# An antibody meets a Sphingobacterium monooxygenase

Let us begin with the surface the antibody covered. It was a patch of helices and loops on the antibiotic biosynthesis monooxygenase from Sphingobacterium, where acidic and basic side chains mingled with a few hydrophobic ones. Every structure and every effect on binding described here was computed, and none was observed in an experiment.

The target sequence: MKIITRIWHGITKKEDADAYLNYLFDTGIKDYRSIKGNLSTKVLRRIDHDICHFMAITEWDSVNSIQEFAGETFEKARYYKEDKKYLLEFEEYVTHFETYVID

The starting antibody Fv: VH: QVQLVQSGAEVKKPGASVKVSCKASGYTFGGSDIHWVRQAPGQGLEWMGYIWPANGNTKYNEKFRGKATMTSDTSASTAYMELSSLRSDDTAVYYCARQPPGEFFLIYWGQGTTVTVSS VL: DIVMTQSPSTLSASVGDRVTITCKASQDIDDDLAWYQQKPGKAPKLLISDATKLQSGVPSRFSGSGSGTEFTLTISSLQPDDFATYFCQQNDDDPWTFGQGTKLEIK

Structure prediction before any mutation:
Amino acid sequence: MKIITRIWHGITKKEDADAYLNYLFDTGIKDYRSIKGNLSTKVLRRIDHDICHFMAITEWDSVNSIQEFAGETFEKARYYKEDKKYLLEFEEYVTHFETYVID
Amino acid sequence: QVQLVQSGAEVKKPGASVKVSCKASGYTFGGSDIHWVRQAPGQGLEWMGYIWPANGNTKYNEKFRGKATMTSDTSASTAYMELSSLRSDDTAVYYCARQPPGEFFLIYWGQGTTVTVSS
Amino acid sequence: DIVMTQSPSTLSASVGDRVTITCKASQDIDDDLAWYQQKPGKAPKLLISDATKLQSGVPSRFSGSGSGTEFTLTISSLQPDDFATYFCQQNDDDPWTFGQGTKLEIK
């Protein structure tokens, strides 16, 4: 089984970091985990001066499973309605990687 | 090309049920919410709710909770909406519509299914 | 529920006219408003999203404006194809709600 890693990155104001993390759990994280082809979901965050970086790192069993989340043009980022309330910028594309697991 | 093709018109008696189908093509079926919208004769549009076929999650307008049941069959690329305990005021055209991921409006619509409830 | 009120309910106009349809929301919905066109026996067609964003393939004579509680759809020079019923719809809060519609008729 080839594992595909999808990485999304976003930034918020530092003061919005907790609110946005909660929003992610109610939206993107919940939705990632609801798709059977999603093998794992991790959210990372790092405060840097007055902003907070977020990364959603997800693993998938196929492109088709990613398309069930993100649509046929799966390289595009999927944004939720209130992202505009928090995100300082909107990256159009997310990156995808072949995954090699080292035990 | 995205298409939503709905099942044909139905005539039902009060107390019966009806199940309307919405067959999708031209996109990844599981990746979009399928909404249902009704339009009674001479009236405007009413949002009934949606289903996300990838996981089966639904959201109902409270007005239609218990009246409408939304399901999907991913292997057939088809969404369904069932109306129970039909009454004459359930007479309407019922549309399915696709909300693509990351969009917040209804871009692609089925042709509508007329349901007529008469005694 | 957010109530969407359109005015007028019916509008008579001639080819070439400029027409304006108004939609009022019962509370602030920012720019979370769409406009749809519906012809008899047909499904609605999305014209404008986010109050002002013209959809691909929609003629430039259509435009939207407004934010908050008051919104307008403008058709700058009516064509025969534009005689239809128009609906606004908010997507700010559940349940999504539509205006009652404005029927645009030929004079």

Numbering runs sequentially along each chain and follows no antibody scheme. Antibody residues are marked heavy or light. Each mutant was made from the best design so far, the incumbent, and compared with it.

## Heavy CDR2 and light CDR1

The first mutant had asparagine in place of heavy Ala54 and arginine in place of light Asp31. Its predicted affinity was much lower. Heavy Ala54 had only grazed target Ser34, Ile35 and Glu68, while light Asp31 had formed a salt bridge with target Lys84. The mutant could not be placed reliably on the target. A positive charge facing a lysine was a plausible cause, but neither change was tested alone.

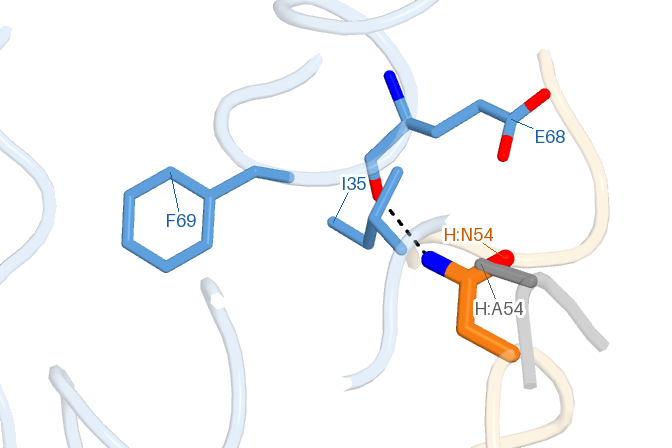
Asparagine (orange) in place of heavy Ala54 (gray), with target Ile35, Glu68 and Phe69 in blue. In every panel, a dashed line is a polar contact in that particular model; a bond that most other predictions lack is treated as absent in the text.

With glycine in place of heavy Asn55, predicted affinity was far lower. The asparagine had rested against target Ser34 and hydrogen-bonded to it. No dependable arrangement emerged for the mutant, but glycine presumably left nothing to lean on the serine, and it may have loosened the loop.

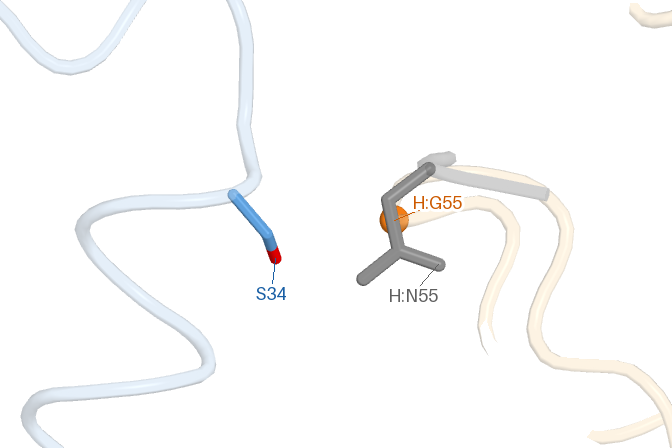
Glycine in place of heavy Asn55, with target Ser34.

## Heavy CDR3 and the target loop

Next came lysine in place of both heavy Gly30 and heavy Phe104, and predicted affinity was much lower. The glycine, in CDR1, had just brushed target Glu68, whereas the phenylalanine had lain against target Tyr80 and Lys81. Where the new lysines sat was uncertain. Trading an aromatic ring for a positive charge beside a target lysine looked like the costlier change.

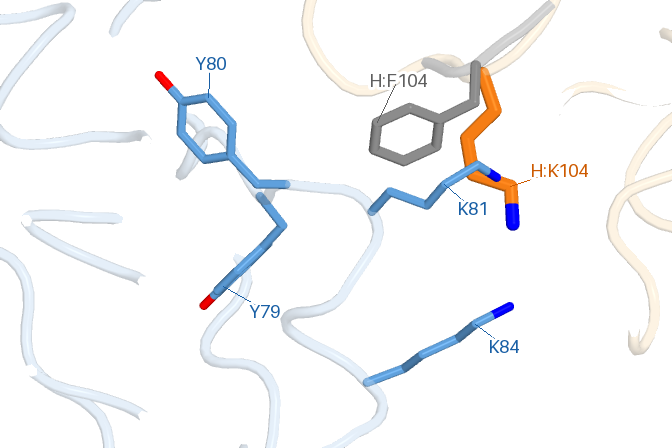
Lysine in place of heavy Phe104, overlaid on the incumbent's pose, with target Tyr79, Tyr80, Lys81 and Lys84.

Leucine in place of heavy Pro101, together with tyrosine in place of heavy Phe104, gave far lower predicted affinity. The proline had nestled against target Ala70 and Arg78, near the phenylalanine's seat on target Tyr80 and Lys81. The mutant had no trustworthy bound structure. Leucine gave up proline's backbone restraint and tyrosine added a hydroxyl, so either could have disturbed the fit.

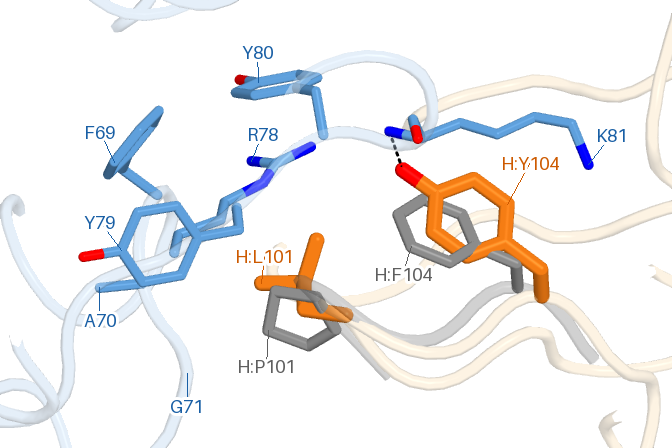
Leucine in place of heavy Pro101 and tyrosine in place of heavy Phe104, with target residues including Ala70, Arg78, Tyr80 and Lys81.

## Heavy CDR2 and the CDR3 loops

When the antibody carried tyrosine in place of heavy Trp52 and threonine in place of light Asn91, predicted affinity was lower. The tryptophan had covered target Asp31 and Ile35, and the asparagine had hydrogen-bonded to target Lys81, partly through backbone. The new contacts were unresolved, and this pair alone could not tell us which change mattered.

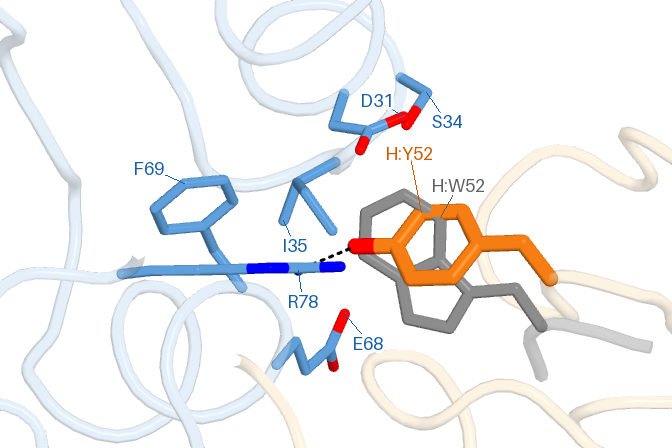
Tyrosine in place of heavy Trp52, with target Asp31, Ser34, Ile35, Glu68, Phe69 and Arg78.

Another mutant combined methionine in place of heavy Gly26 with alanine in place of heavy Gly102. Predicted affinity came out much lower. Heavy Gly26, in CDR1, had made no lasting contact, and heavy Gly102 had only skimmed target Arg78 and Tyr79. These contacts explained little, and the mutant's placement was unclear. Perhaps one loop needed a backbone shape that glycine adopts most easily.

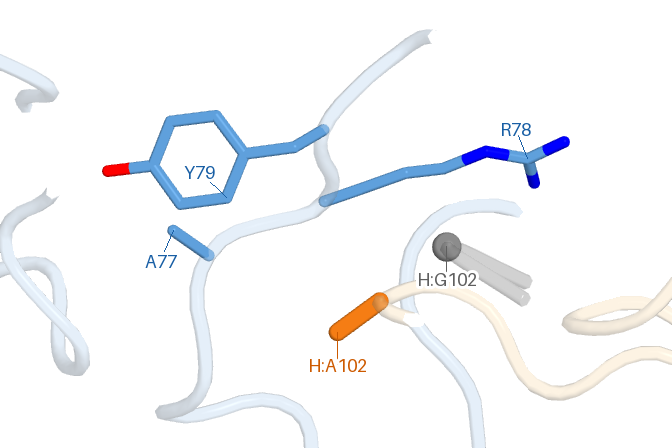
Alanine in place of heavy Gly102, with target Ala77, Arg78 and Tyr79.

On its own, tyrosine in place of heavy Trp52 left predicted affinity lower. This change was therefore enough for a loss without its earlier light-chain partner. The tyrosine's contacts could not be assigned, but its smaller ring probably covered target Asp31 and Ile35 less well than the broad indole had.

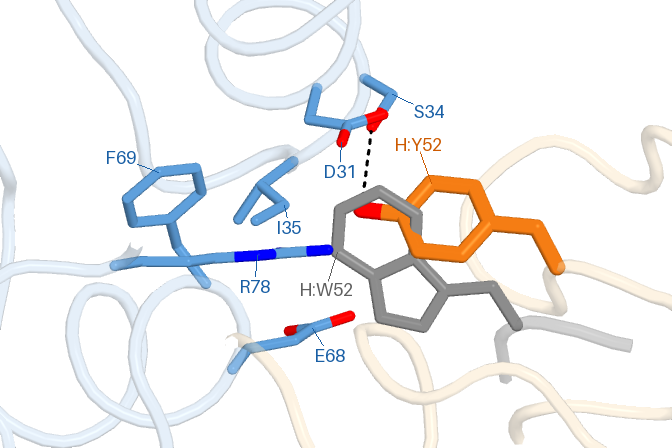
Tyrosine in place of heavy Trp52, among target residues including Asp31, Ile35 and Phe69.

## Heavy CDR1 and the light-chain contacts

With leucine in place of heavy Gly31 and tryptophan in place of light Asp31, predicted affinity was far lower. The glycine had sat just within reach of target Gln67 and Glu68, and the aspartate had paired with target Lys84. No convincing complex resulted. Leucine may have crowded the target helix, while tryptophan had no charge to sustain the salt bridge.

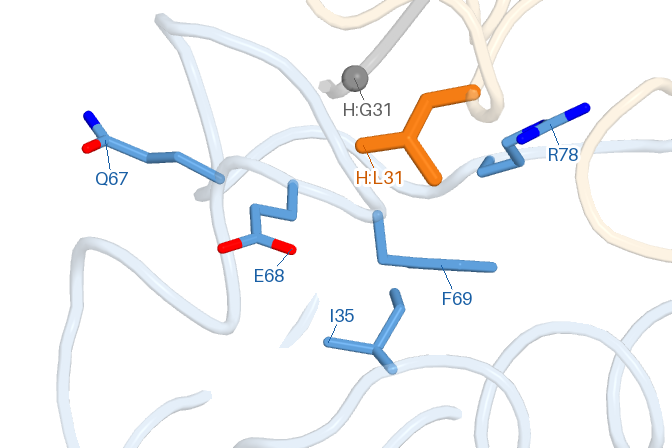
Leucine in place of heavy Gly31, with target Ile35, Gln67, Glu68, Phe69 and Arg78.

Glutamine in place of both heavy Thr28 and light Asn91 made predicted affinity much lower. The threonine had leaned on target Gln67 and Glu68, and the asparagine had bonded to target Lys81. Longer side chains may have overshot those partners, though the mutant's geometry was too uncertain to say.

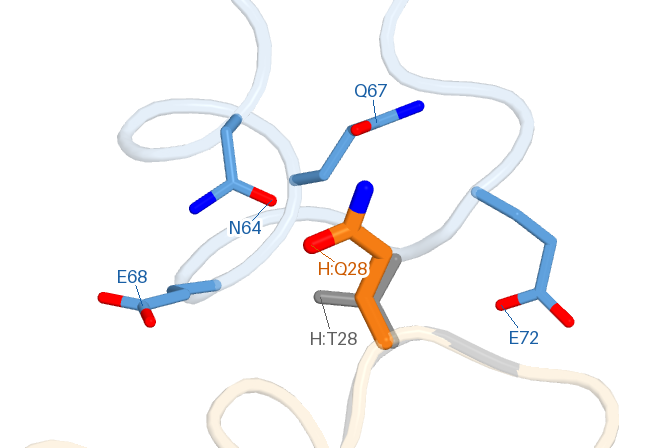
Glutamine in place of heavy Thr28, overlaid on the incumbent's pose, with target Asn64, Gln67, Glu68 and Glu72.

Then came histidine in place of heavy Thr28, and predicted affinity was much higher. Histidine kept the threonine's packing against target Gln67 and Glu68. It also hydrogen-bonded to target Asn64 and engaged target Glu72 through packing and a backbone hydrogen bond. A flat ring with polar nitrogens seemed well suited to this cluster of amides and acids. Farther off, heavy Trp52 gained a hydrogen bond to the backbone of target Glu68, and heavy Ala54 settled against that same residue. This mutant became the incumbent.

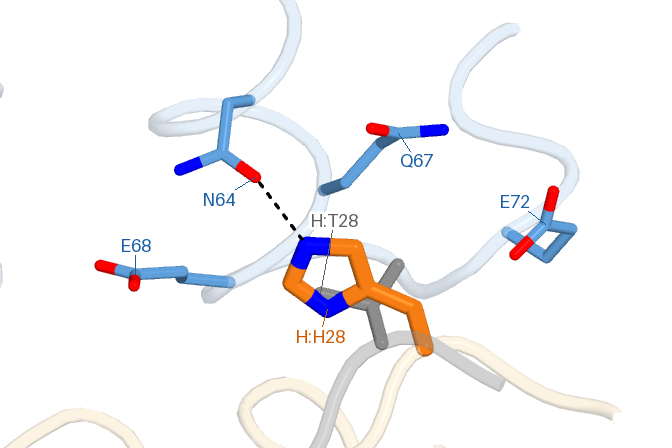
Histidine in place of heavy Thr28, with target Asn64, Gln67, Glu68 and Glu72.

## Around target Arg78 and Lys81

Adding phenylalanine in place of heavy Asp33 and lysine in place of heavy Pro100 gave higher predicted affinity. Neither old residue had touched the target consistently. The lysine did not either, and the phenylalanine only grazed target Arg78. However, heavy Trp52 now packed against that arginine, and heavy Pro101 reached target Gly71. The benefit may have come indirectly, from how the loops sat, and could not be assigned to either change. Both were carried forward with heavy His28.

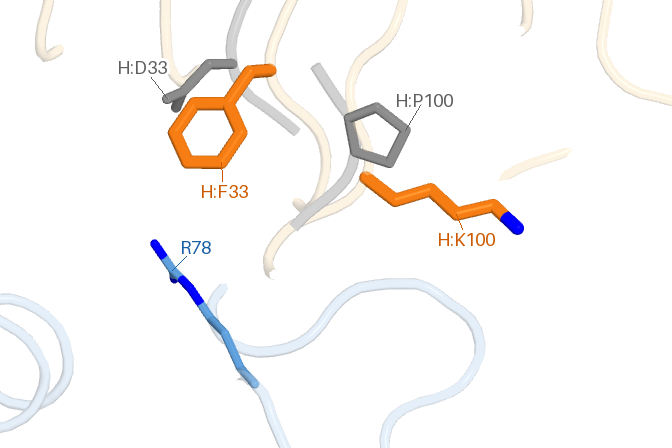
Phenylalanine in place of heavy Asp33 and lysine in place of heavy Pro100, with target Arg78.

Threonine in place of light Asn91 left predicted affinity essentially unchanged. The backbone hydrogen bond to target Lys81 survived, while the asparagine's additional bond to it disappeared. That bond was apparently dispensable in this setting. The incumbent stayed, keeping its asparagine.

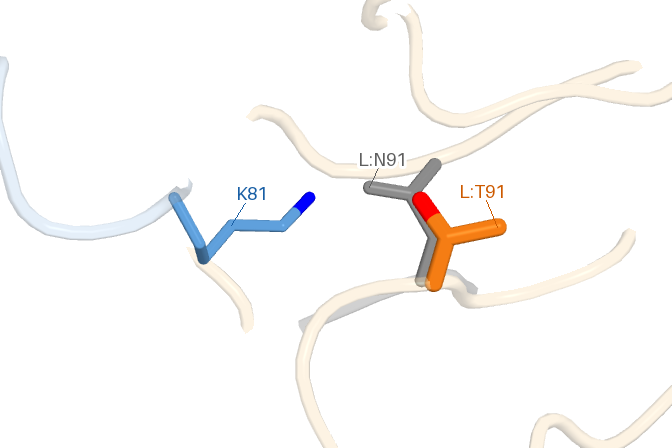
Threonine in place of light Asn91, with target Lys81.

## Heavy CDR1 and CDR3 side by side

One mutant paired threonine in place of heavy His28 with tyrosine in place of heavy Phe33. Its predicted affinity was about the same. Threonine retained only the packing on target Gln67, giving up target Asn64, Glu68 and Glu72. Meanwhile, tyrosine pressed against target Arg78 and hydrogen-bonded to it, where phenylalanine had scarcely made contact. A gain at one site seemed to offset a loss at the other, and neither change was kept.

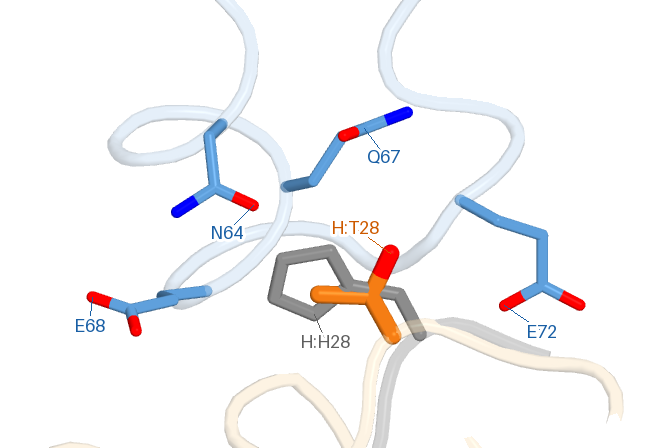
Threonine in place of heavy His28, with target Asn64, Gln67, Glu68 and Glu72.

For tyrosine in place of heavy Phe104, with nothing else altered, predicted affinity was far lower. Phenylalanine had fitted against target Tyr80 and Lys81, but the mutant found no well-defined position. The only difference was a hydroxyl, which suggested that the site lacked either room or a bonding partner for it.

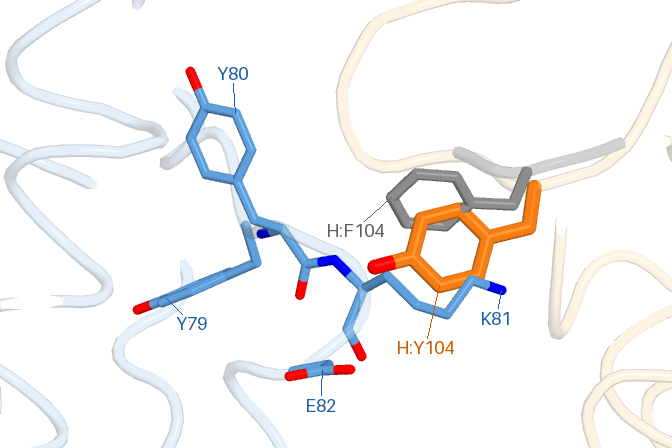
Tyrosine in place of heavy Phe104, overlaid on the incumbent's pose, with target Tyr79, Tyr80, Lys81 and Glu82.

Taken alone, threonine in place of heavy His28 produced much lower predicted affinity. Histidine had spanned target Asn64, Gln67, Glu68 and Glu72, and without it the complex could not be modelled reliably. Recall that the same change had been tolerated alongside heavy Tyr33. The comparison supported the idea that tyrosine's hold on target Arg78 had compensated.

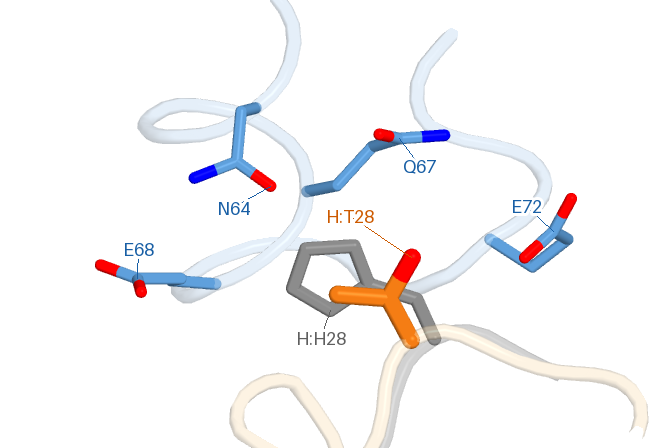
Threonine in place of heavy His28, overlaid on the incumbent's pose, with target Asn64, Gln67, Glu68 and Glu72.

Serine in place of heavy His28 arrived with glutamine in place of heavy Phe104, and predicted affinity was far lower. The new contacts were undetermined. Serine was probably too short to bridge target Asn64 and Glu72, and glutamine offered no ring to target Tyr80 and Lys81, but their separate costs remained unknown.

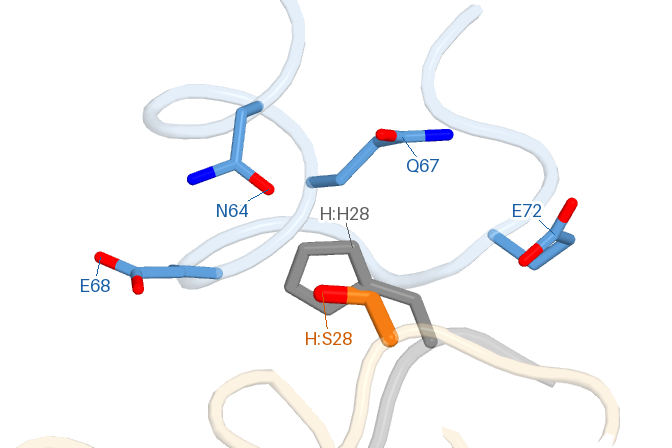
Serine in place of heavy His28, overlaid on the incumbent's pose, with target Asn64, Gln67, Glu68 and Glu72.

Putting glutamate in place of heavy Pro101 sent predicted affinity much lower. Glutamate still touched target Ala70 and Gly71 but lost the proline's contact with target Arg78, and light Asp32 no longer packed against target Lys81. You might have expected an acid to pair with that arginine, yet no salt bridge appeared. Proline's compact, rigid shape seemed to matter more than a complementary charge.

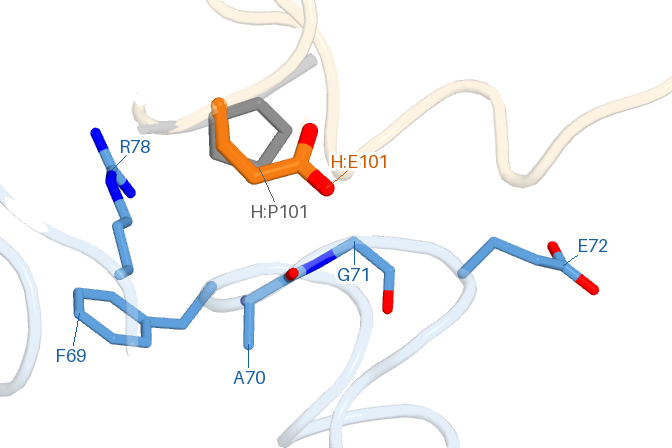
Glutamate in place of heavy Pro101, with target Phe69, Ala70, Gly71, Glu72 and Arg78.

## Heavy CDR1 and CDR2

With phenylalanine in place of heavy Tyr27 and proline in place of heavy Asn55, predicted affinity was higher. Either ring at heavy position 27 merely brushed target Glu72. Proline lost the asparagine's hydrogen bond to target Ser34 but kept the packing and extended it to target Ile35. Elsewhere, heavy Phe33 closed onto target Arg78, and heavy Arg98 regained the salt bridge to target Glu72 seen in the starting design. Set beside the glycine mutant, this suggested that packing or rigidity at heavy position 55 outweighed the hydrogen bond, although proline was never tested alone. Both changes were kept.

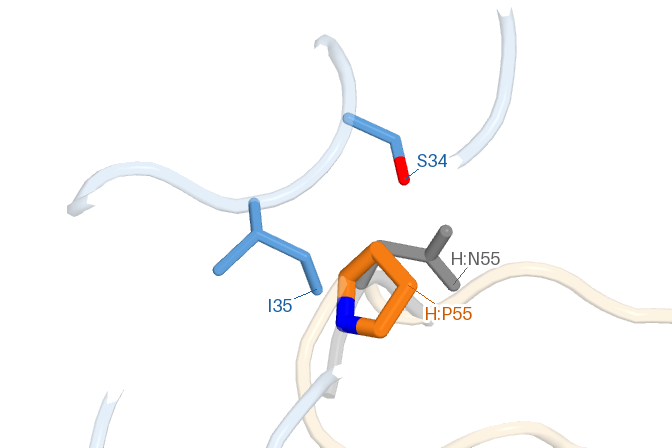
Proline in place of heavy Asn55, with target Ser34 and Ile35.

## The whole interface

That mutant was the best of the series, with much higher predicted affinity than the start and a confidently modelled interface. It carried heavy Phe27, His28, Phe33, Pro55 and Lys100, and its light chain was unchanged.

The final sequence: VH: QVQLVQSGAEVKKPGASVKVSCKASGFHFGGSFIHWVRQAPGQGLEWMGYIWPAPGNTKYNEKFRGKATMTSDTSASTAYMELSSLRSDDTAVYYCARQKPGEFFLIYWGQGTTVTVSS VL: DIVMTQSPSTLSASVGDRVTITCKASQDIDDDLAWYQQKPGKAPKLLISDATKLQSGVPSRFSGSGSGTEFTLTISSLQPDDFATYFCQQNDDDPWTFGQGTKLEIK

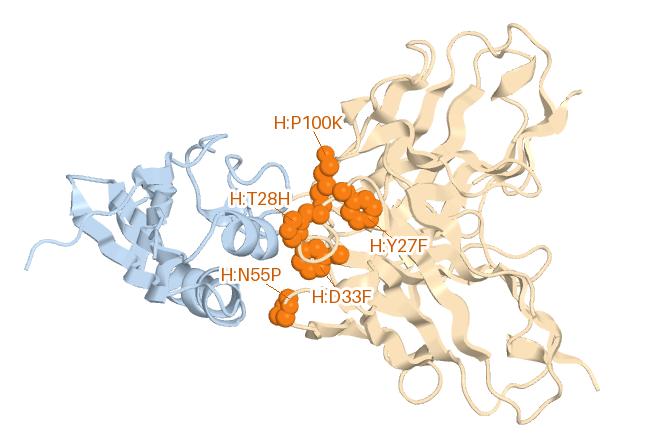
The final complex, with the target in pale blue, the antibody in pale orange and side chains that differ from the start as orange spheres.

So what did this target want? The predictions favored histidine at heavy position 28, packing and hydrogen-bonding across target Asn64, Gln67, Glu68 and Glu72. They favored tryptophan at heavy 52 over target Asp31, Ile35 and Phe69, proline at heavy 101 against target Ala70, Gly71 and Arg78, and phenylalanine at heavy 104 on target Tyr80 and Lys81. With less certainty, they supported proline at heavy 55 and an aromatic ring at heavy 33, where tyrosine could also bond to target Arg78.

Complementary charges completed the modelled interface. Light Asp30, Asp31 and Asp32 faced target Lys84, light Asp32 also paired with target Lys81, and heavy Arg98 met target Glu72. Light position 91 accepted asparagine or threonine, each keeping a backbone hydrogen bond to target Lys81.

Mutants that removed the acid at light 31 or enlarged the heavy-loop glycines fared poorly, though always with another change present. The predictions argued more directly against glycine at heavy 55, glutamate at heavy 101, threonine at heavy 28 without compensation, and even the seemingly mild change to tyrosine at heavy 52 or 104.